Scientist: The target is an ABM domain-containing protein from Actinomycetes: MSDNATKARVVFQFTVPTARTEEFLRAYDQIRFEVAAGVPGHLLDQVCQSTGDPEQWLITSEWSSLAHFEEWERSQGHRDLVQPMRACMRNPKSQRYVVHKQTSKGEE

The starting antibody Fv is: VH: QVKLVQSGAEVKKPGASVKVSCKASGYVSPFVRFAWVRQAPGQGLEWIGEINIRFGIINYAQKFQGRATMTADTSTSTVYMELSSLRSEDTAVYYCARISLIRPGETVWGQGTTVTVSS VL: DIQMTQSPSSLSASVGDRVTITCQASQDITGHLNWYQQKPGKAPKLLIYYASRLQSGVPSRFSGSGSGTDYTFTISSLQPEDIATYYCQQNYDDRSTFGGGTKVEIK

In silico complex, binder last:
Amino acid sequence: MSDNATKARVVFQFTVPTARTEEFLRAYDQIRFEVAAGVPGHLLDQVCQSTGDPEQWLITSEWSSLAHFEEWERSQGHRDLVQPMRACMRNPKSQRYVVHKQTSKGEE
Amino acid sequence: QVKLVQSGAEVKKPGASVKVSCKASGYVSPFVRFAWVRQAPGQGLEWIGEINIRFGIINYAQKFQGRATMTADTSTSTVYMELSSLRSEDTAVYYCARISLIRPGETVWGQGTTVTVSS
Amino acid sequence: DIQMTQSPSSLSASVGDRVTITCQASQDITGHLNWYQQKPGKAPKLLIYYASRLQSGVPSRFSGSGSGTDYTFTISSLQPEDIATYYCQQNYDDRSTFGGGTKVEIK
Repeated sequence: MSDNATKARVVFQFTVPTARTEEFLRAYDQIRFEVAAGVPGHLLDQVCQSTGDPEQWLITSEWSSLAHFEEWERSQGHRDLVQPMRACMRNPKSQRYVVHKQTSKGEE
Repeated sequence: QVKLVQSGAEVKKPGASVKVSCKASGYVSPFVRFAWVRQAPGQGLEWIGEINIRFGIINYAQKFQGRATMTADTSTSTVYMELSSLRSEDTAVYYCARISLIRPGETVWGQGTTVTVSS
Repeated sequence: DIQMTQSPSSLSASVGDRVTITCQASQDITGHLNWYQQKPGKAPKLLIYYASRLQSGVPSRFSGSGSGTDYTFTISSLQPEDIATYYCQQNYDDRSTFGGGTKVEIK
């Protein structure tokens, strides 16, 4: 089984006005578990707020492969489901990485 | 497993309206679109419109804009399509379909509703 | 609305033959294309989505390919149960459209 060399990590960086923070987080909550359970190749995501600037955010996600992420990104489901979150975001930038090495506590 | 059950056959005169229903039985994820597609006798498939109830998104084919109206009743898991100002060329089998926003391959179709428009 | 030109409109082939159907979109649809099979008196059945992804439970003799405006559907070895009409459908924009269909018959 191919592990670290085939996984992808995706990072979205964006801003959310402080007045829309709760709206943004509610929008994520509405889809998070359905996406995690149903989207092929989705392994994890994390929604992170900057400790230095409360309007600066990132979402980082892990995928079984970059192709899985690209299929999701192109989908009508992605377009529809992320629309409420997207409406709260400003200036999103996407970065995609292939995972070469991974270390986790307790991993063999 | 979700099944879509559509209302029964309708016979209408030109100028009338028809409202077809599509009831989802079983669990229905809120992460779906419902589509309406028709097929005139001996003809191909024709997309009428789609509705995403959760986000309030409704889209109609240009040909049907102004004549078709799609609505939903979430309490009964039922979607509706109403077509007004009927003409003989509106005679067709009308299908509803439920399309997963997460896995588009998970598409379920209703059995179809025959609408006949005759003078 | 995006127009889908599907060809041929009908074809006749022998069991075991390779069958090829094409669809051309009036603009780039970036792989947002489905292929449906419809047998007489039945609702359409989804075979392929995202141009090339085989729906669960669909036999591997069915395949799809293409990009941009040009898409191809192939049955590698036609079987008697494949007699049907086949439709492409774009779902790239908010107003989906179907191709005109291809009726496949056995000689």

All structures and effects on binding here are computed predictions, not laboratory measurements.

The first trial is heavy-chain F31W in CDR-H1, numbering each chain sequentially. The starting design has no reliable placement on the target, so F31's contacts are unknown. Would you expect this replacement to destabilise the complex?

Colleague: Yes, the complex is likely destabilised. The tryptophan variant cannot be placed reliably either, so contacts offer no explanation. The starting design remains the parent sequence.

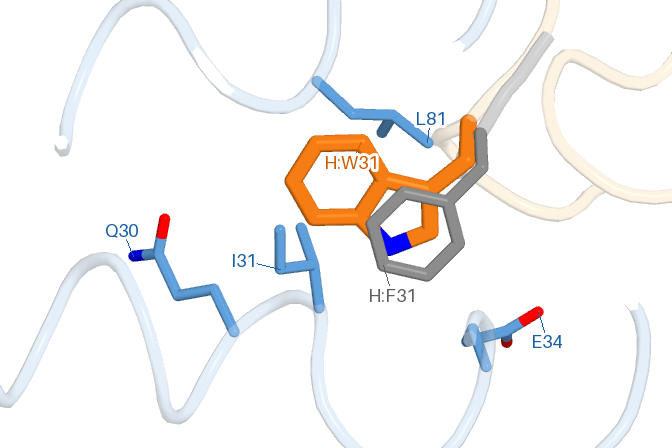
Heavy-chain F31W, with the old side chain gray, the new one orange, and target Q30, I31, E34 and L81 blue. Dashes in these pictures mark polar contacts in a single prediction; only those that persist from model to model count as bonds in the text.

Scientist: Light-chain Y92 in CDR-L3 also has no assignable partners. Does Y92F compromise binding relative to the parent sequence?

Colleague: No, it is predicted to match it. Removing the hydroxyl leaves the pose uncertain, and tyrosine stays.

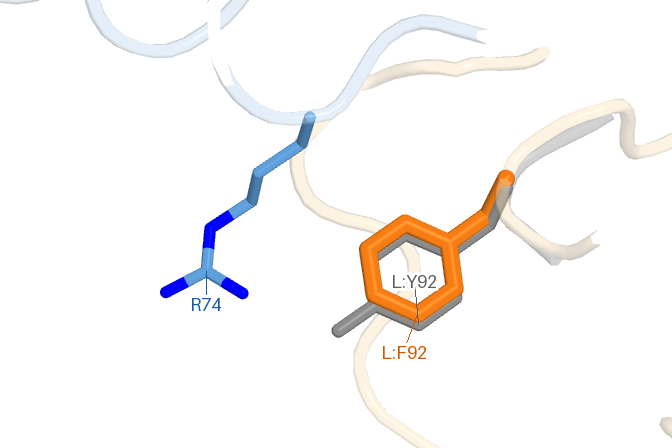
Light-chain Y92F near target R74, with the old binder laid onto the new pose.

Scientist: What's the likely effect of heavy-chain R33H, at a CDR-H1 arginine whose contacts are unresolved?

Colleague: Likely a loss in binding, so arginine stays. Histidine is shorter and mostly uncharged, but without a dependable pose the cause is open.

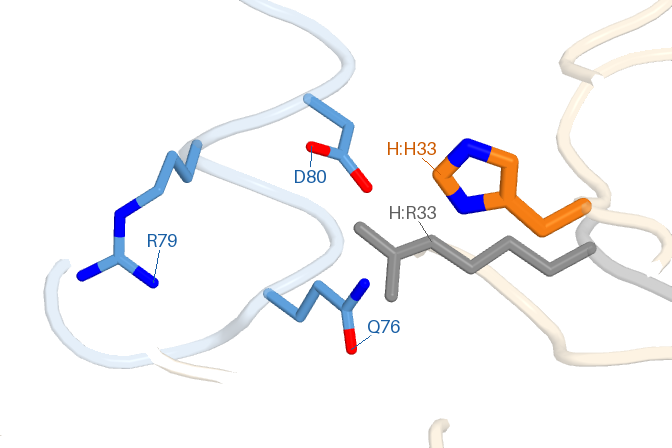
Heavy-chain R33H with target Q76, R79 and D80.

Scientist: What light-chain Y50 in CDR-L2 touches is unclear too. Would the Y50F variant bind better or worse than the parent sequence?

Colleague: Worse, by prediction, and it is dropped. The placement is still too doubtful to show a role for the hydroxyl.

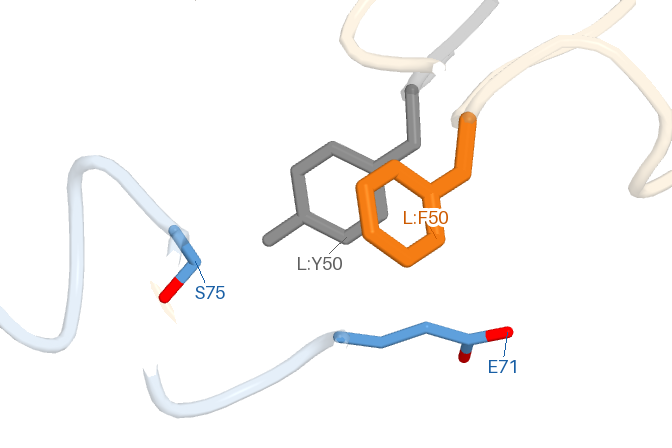
Light-chain Y50F with target E71 and S75.

Scientist: Light-chain D93R reverses a charge in CDR-L3, again with no known partner. Is binding enhanced?

Colleague: No, predicted binding is diminished. No trustworthy pose emerges to say why, and the parent sequence is unchanged.

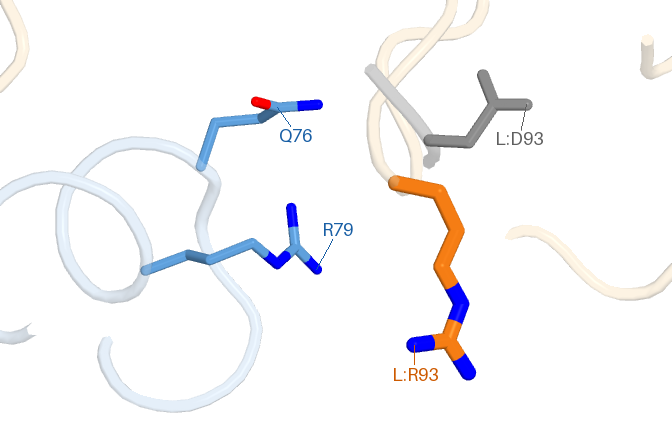
Light-chain D93R with target Q76 and R79.

Scientist: Heavy-chain L101 in CDR-H3 has no established contacts. Would you expect L101T to destabilise the complex?

Colleague: No, the complex is likely stabilised by a large margin, and it now has a well-defined pose. The threonine rests against target Q76 and hydrogen-bonds to the backbone of target G77 through both its own backbone and its side chain. A small residue with a hydroxyl probably suits this exposed helix backbone better than bulky, nonpolar leucine. L101T joins the parent sequence.

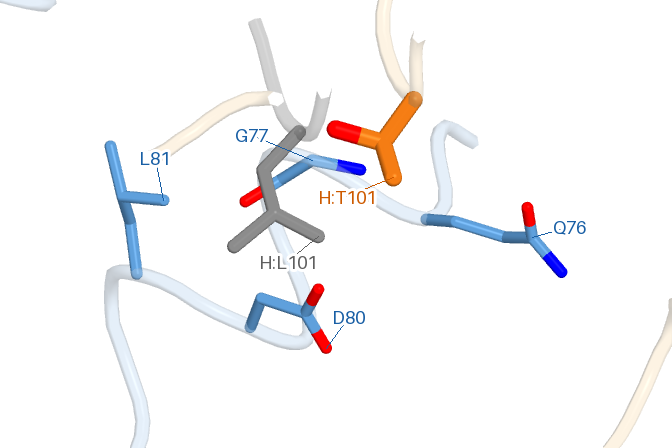
Heavy-chain L101T with target Q76, G77, D80 and L81.

Scientist: Its neighbour, heavy-chain I102, lies against target G38 and W72. Does I102V compromise binding?

Colleague: No, it matches the parent sequence in the prediction. Valine meets target P40 and W72, suggesting that either branched hydrophobic residue can cover this patch. Isoleucine is kept.

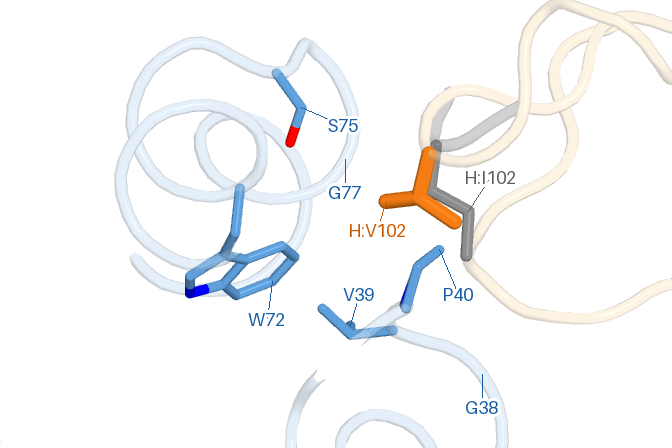
Heavy-chain I102V with target G38, V39, P40, W72, S75 and G77.

Scientist: Heavy-chain F31 now nestles among target E34, V35, V39, W72, G77 and L81. What's the likely effect of F31K?

Colleague: Likely a large loss in binding, and the pose becomes uncertain again. Lysine presumably brings a charge into a mostly hydrophobic pocket. Tryptophan also fared worse earlier, so size may matter as well. Phenylalanine stays.

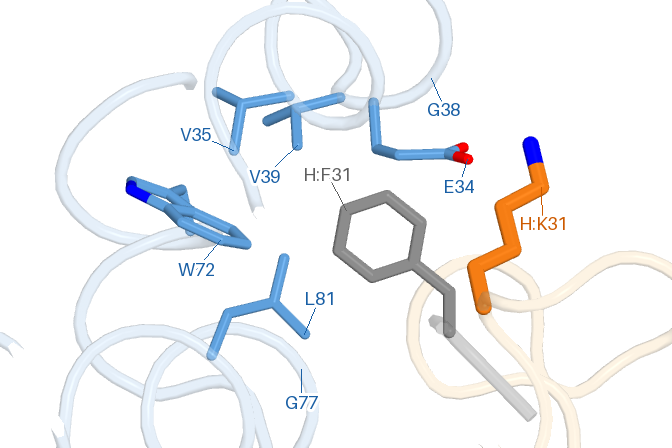
Heavy-chain F31K laid onto the earlier design's pose, with target E34, V35, G38, V39, W72, G77 and L81.

Scientist: Light-chain D94 in CDR-L3 forms a salt bridge with target R79. Would the D94E variant bind better or worse?

Colleague: Neither; it is predicted to be about the same, and is not adopted. Glutamate only grazes R79, which suggests that the salt bridge contributes little.

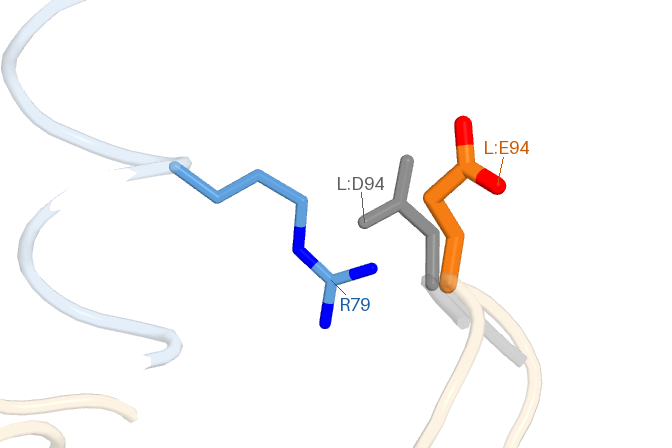
Light-chain D94E with target R79.

Scientist: In the same loop, light-chain N91 sits against target Q76 and hydrogen-bonds to it through its own backbone. Is binding enhanced by N91L?

Colleague: No, it is expected to be diminished. The hydrogen bond goes, and leucine merely brushes target Q76 and R79. A nonpolar side chain may fit poorly in this polar spot and shift the loop. Asparagine stays.

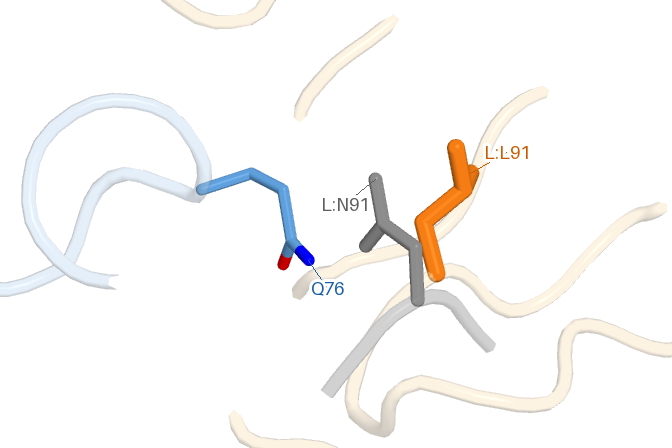
Light-chain N91L with target Q76.

Scientist: Heavy-chain Y27 in CDR-H1 hydrogen-bonds to target E34. Would you expect Y27H to destabilise the complex?

Colleague: No, complex stability likely stays the same. Histidine makes no lasting target contact, and heavy-chain F31 loses touch with target G77, so that contact and the hydrogen bond both seem dispensable. The parent sequence keeps tyrosine.

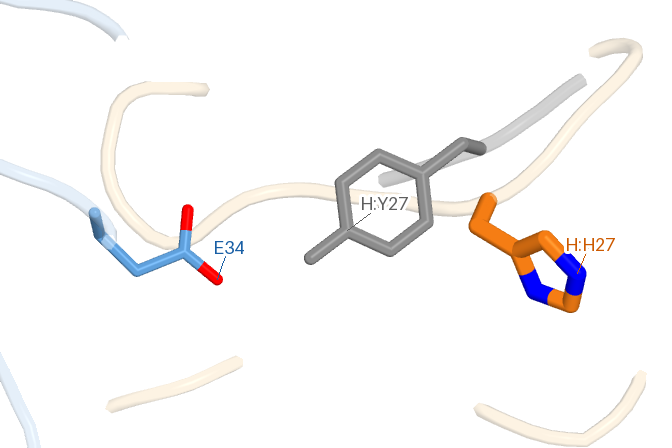
Heavy-chain Y27H with target E34.

Scientist: Heavy-chain P30, also in CDR-H1, leans on target E34 and L81. Does P30I compromise binding relative to the parent sequence?

Colleague: No, it's a large predicted improvement. Isoleucine packs against target I31 and E34, and its backbone hydrogen-bonds to E34. Proline lacks a backbone NH, so the replacement plausibly supplies both a donor and more hydrophobic surface.

Elsewhere, heavy-chain F55 gains contact with target D80 and P84, heavy-chain F31 leaves target E34, and heavy-chain R33 is no longer close to the like charge of target R79. These shifts may contribute. P30I is carried forward.

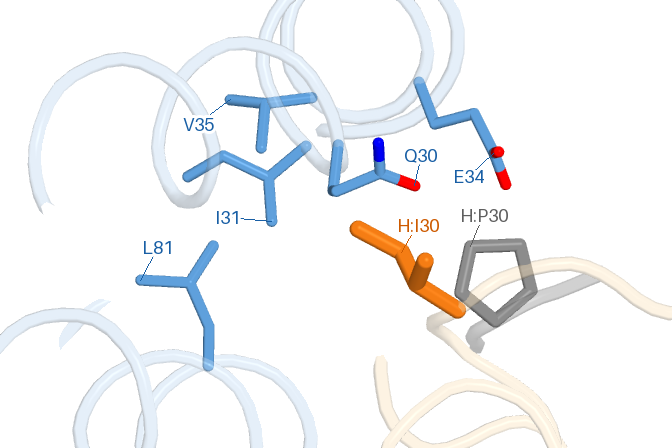
Heavy-chain P30I with target Q30, I31, E34, V35 and L81.

Scientist: Heavy-chain I57 in CDR-H2 touches target D80 and Q83. What's the likely effect of I57Y?

Colleague: Likely a large loss in binding, even though tyrosine keeps those contacts and adds a hydrogen bond to the D80 backbone. Heavy-chain F31 returns to target E34, and heavy-chain R33 again approaches target R79. The larger ring may undo part of the previous rearrangement and restore repulsion, though the contacts hardly account for so large a drop. Isoleucine stays.

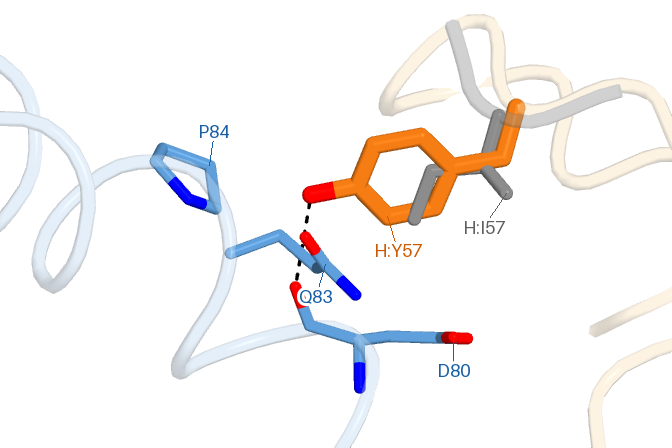
Heavy-chain I57Y with target D80, Q83 and P84.

Scientist: Heavy-chain S29 in CDR-H1 only skims target E34. Would the S29L variant bind better or worse than the parent sequence?

Colleague: Far worse, by prediction, with no reliable pose left, so serine stays. Its faint contact does not explain this. A small polar residue may be needed to shape the loop that presents heavy-chain I30 and F31.

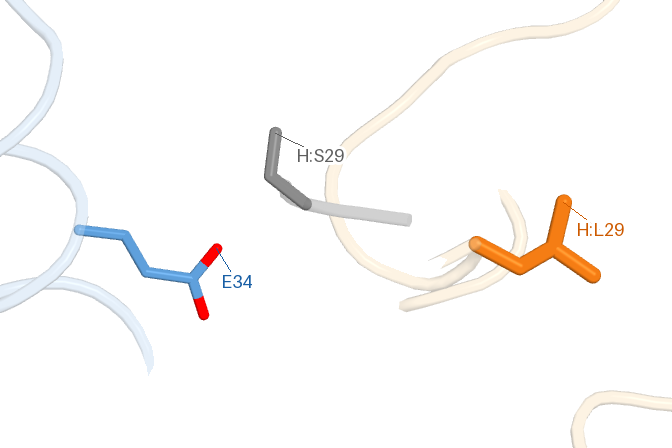
Heavy-chain S29L laid onto the earlier design's pose, with target E34.

Scientist: In the current parent sequence, light-chain Y50 lightly touches target E71, R74 and S75. Is binding enhanced by Y50F in this setting?

Colleague: No, predicted binding is essentially unaltered, and tyrosine is kept. Phenylalanine has no consistent target contact, as might be expected at the rim. The same replacement hurt the starting design, so its effect apparently depends on the rest of the sequence.

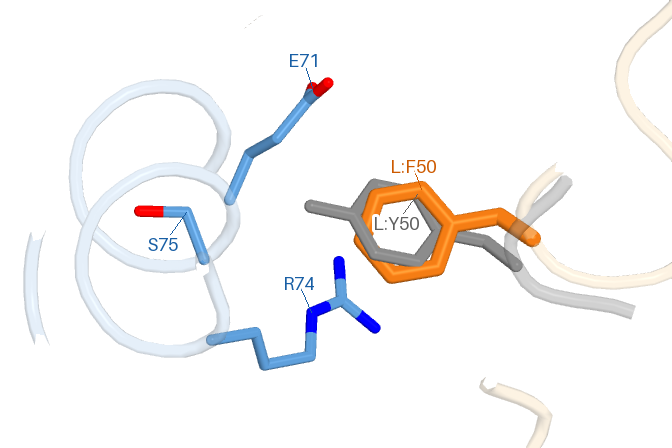
Light-chain Y50F with target E71, R74 and S75.

Scientist: Which design comes out best overall?

Colleague: The one carrying heavy-chain L101T and P30I. It has a confidently modelled interface and is predicted to bind far better than the start.

Its sequence is: VH: QVKLVQSGAEVKKPGASVKVSCKASGYVSIFVRFAWVRQAPGQGLEWIGEINIRFGIINYAQKFQGRATMTADTSTSTVYMELSSLRSEDTAVYYCARISTIRPGETVWGQGTTVTVSS VL: DIQMTQSPSSLSASVGDRVTITCQASQDITGHLNWYQQKPGKAPKLLIYYASRLQSGVPSRFSGSGSGTDYTFTISSLQPEDIATYYCQQNYDDRSTFGGGTKVEIK

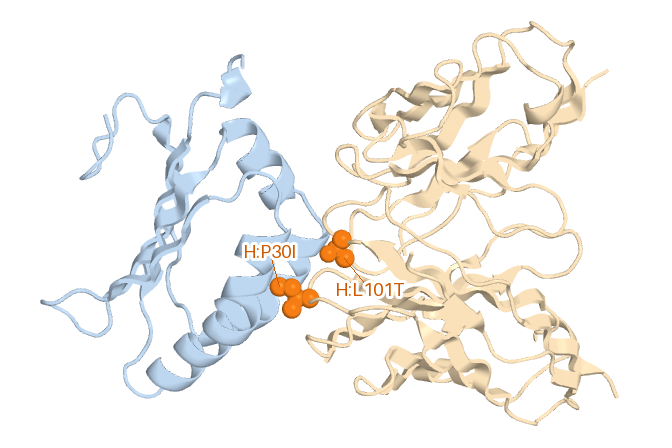
The final complex, with the target pale blue, the binder pale orange, and heavy-chain I30 and T101 as orange spheres.

Scientist: What does this target want from a binder?

Colleague: The predictions favor hydrophobic heavy-chain residues on a mostly helical site: isoleucine at 30 against target I31, with its backbone bonding to E34; phenylalanine at 31 among target V35, V39 and W72; and isoleucine or valine at 102 beside W72. At heavy-chain 101 they favor small, polar threonine, which bonds to the target G77 backbone.

Polar contacts surround this core. Heavy-chain R33 and R54 form salt bridges with target D80 and E34 respectively, though R54 is never varied, and the light-chain N91 and Y92 backbones end up bonding to target R79. Heavy-chain Y27H and light-chain D94E appear tolerated.

The predictions disfavor lysine or tryptophan at heavy-chain 31, histidine at heavy-chain 33, leucine at light-chain 91, and the extra bulk of leucine at heavy-chain 29 or tyrosine at heavy-chain 57. Arginine at light-chain 93 is also disfavored, though that result, like those for heavy-chain F31W and R33H, comes from designs with uncertain poses.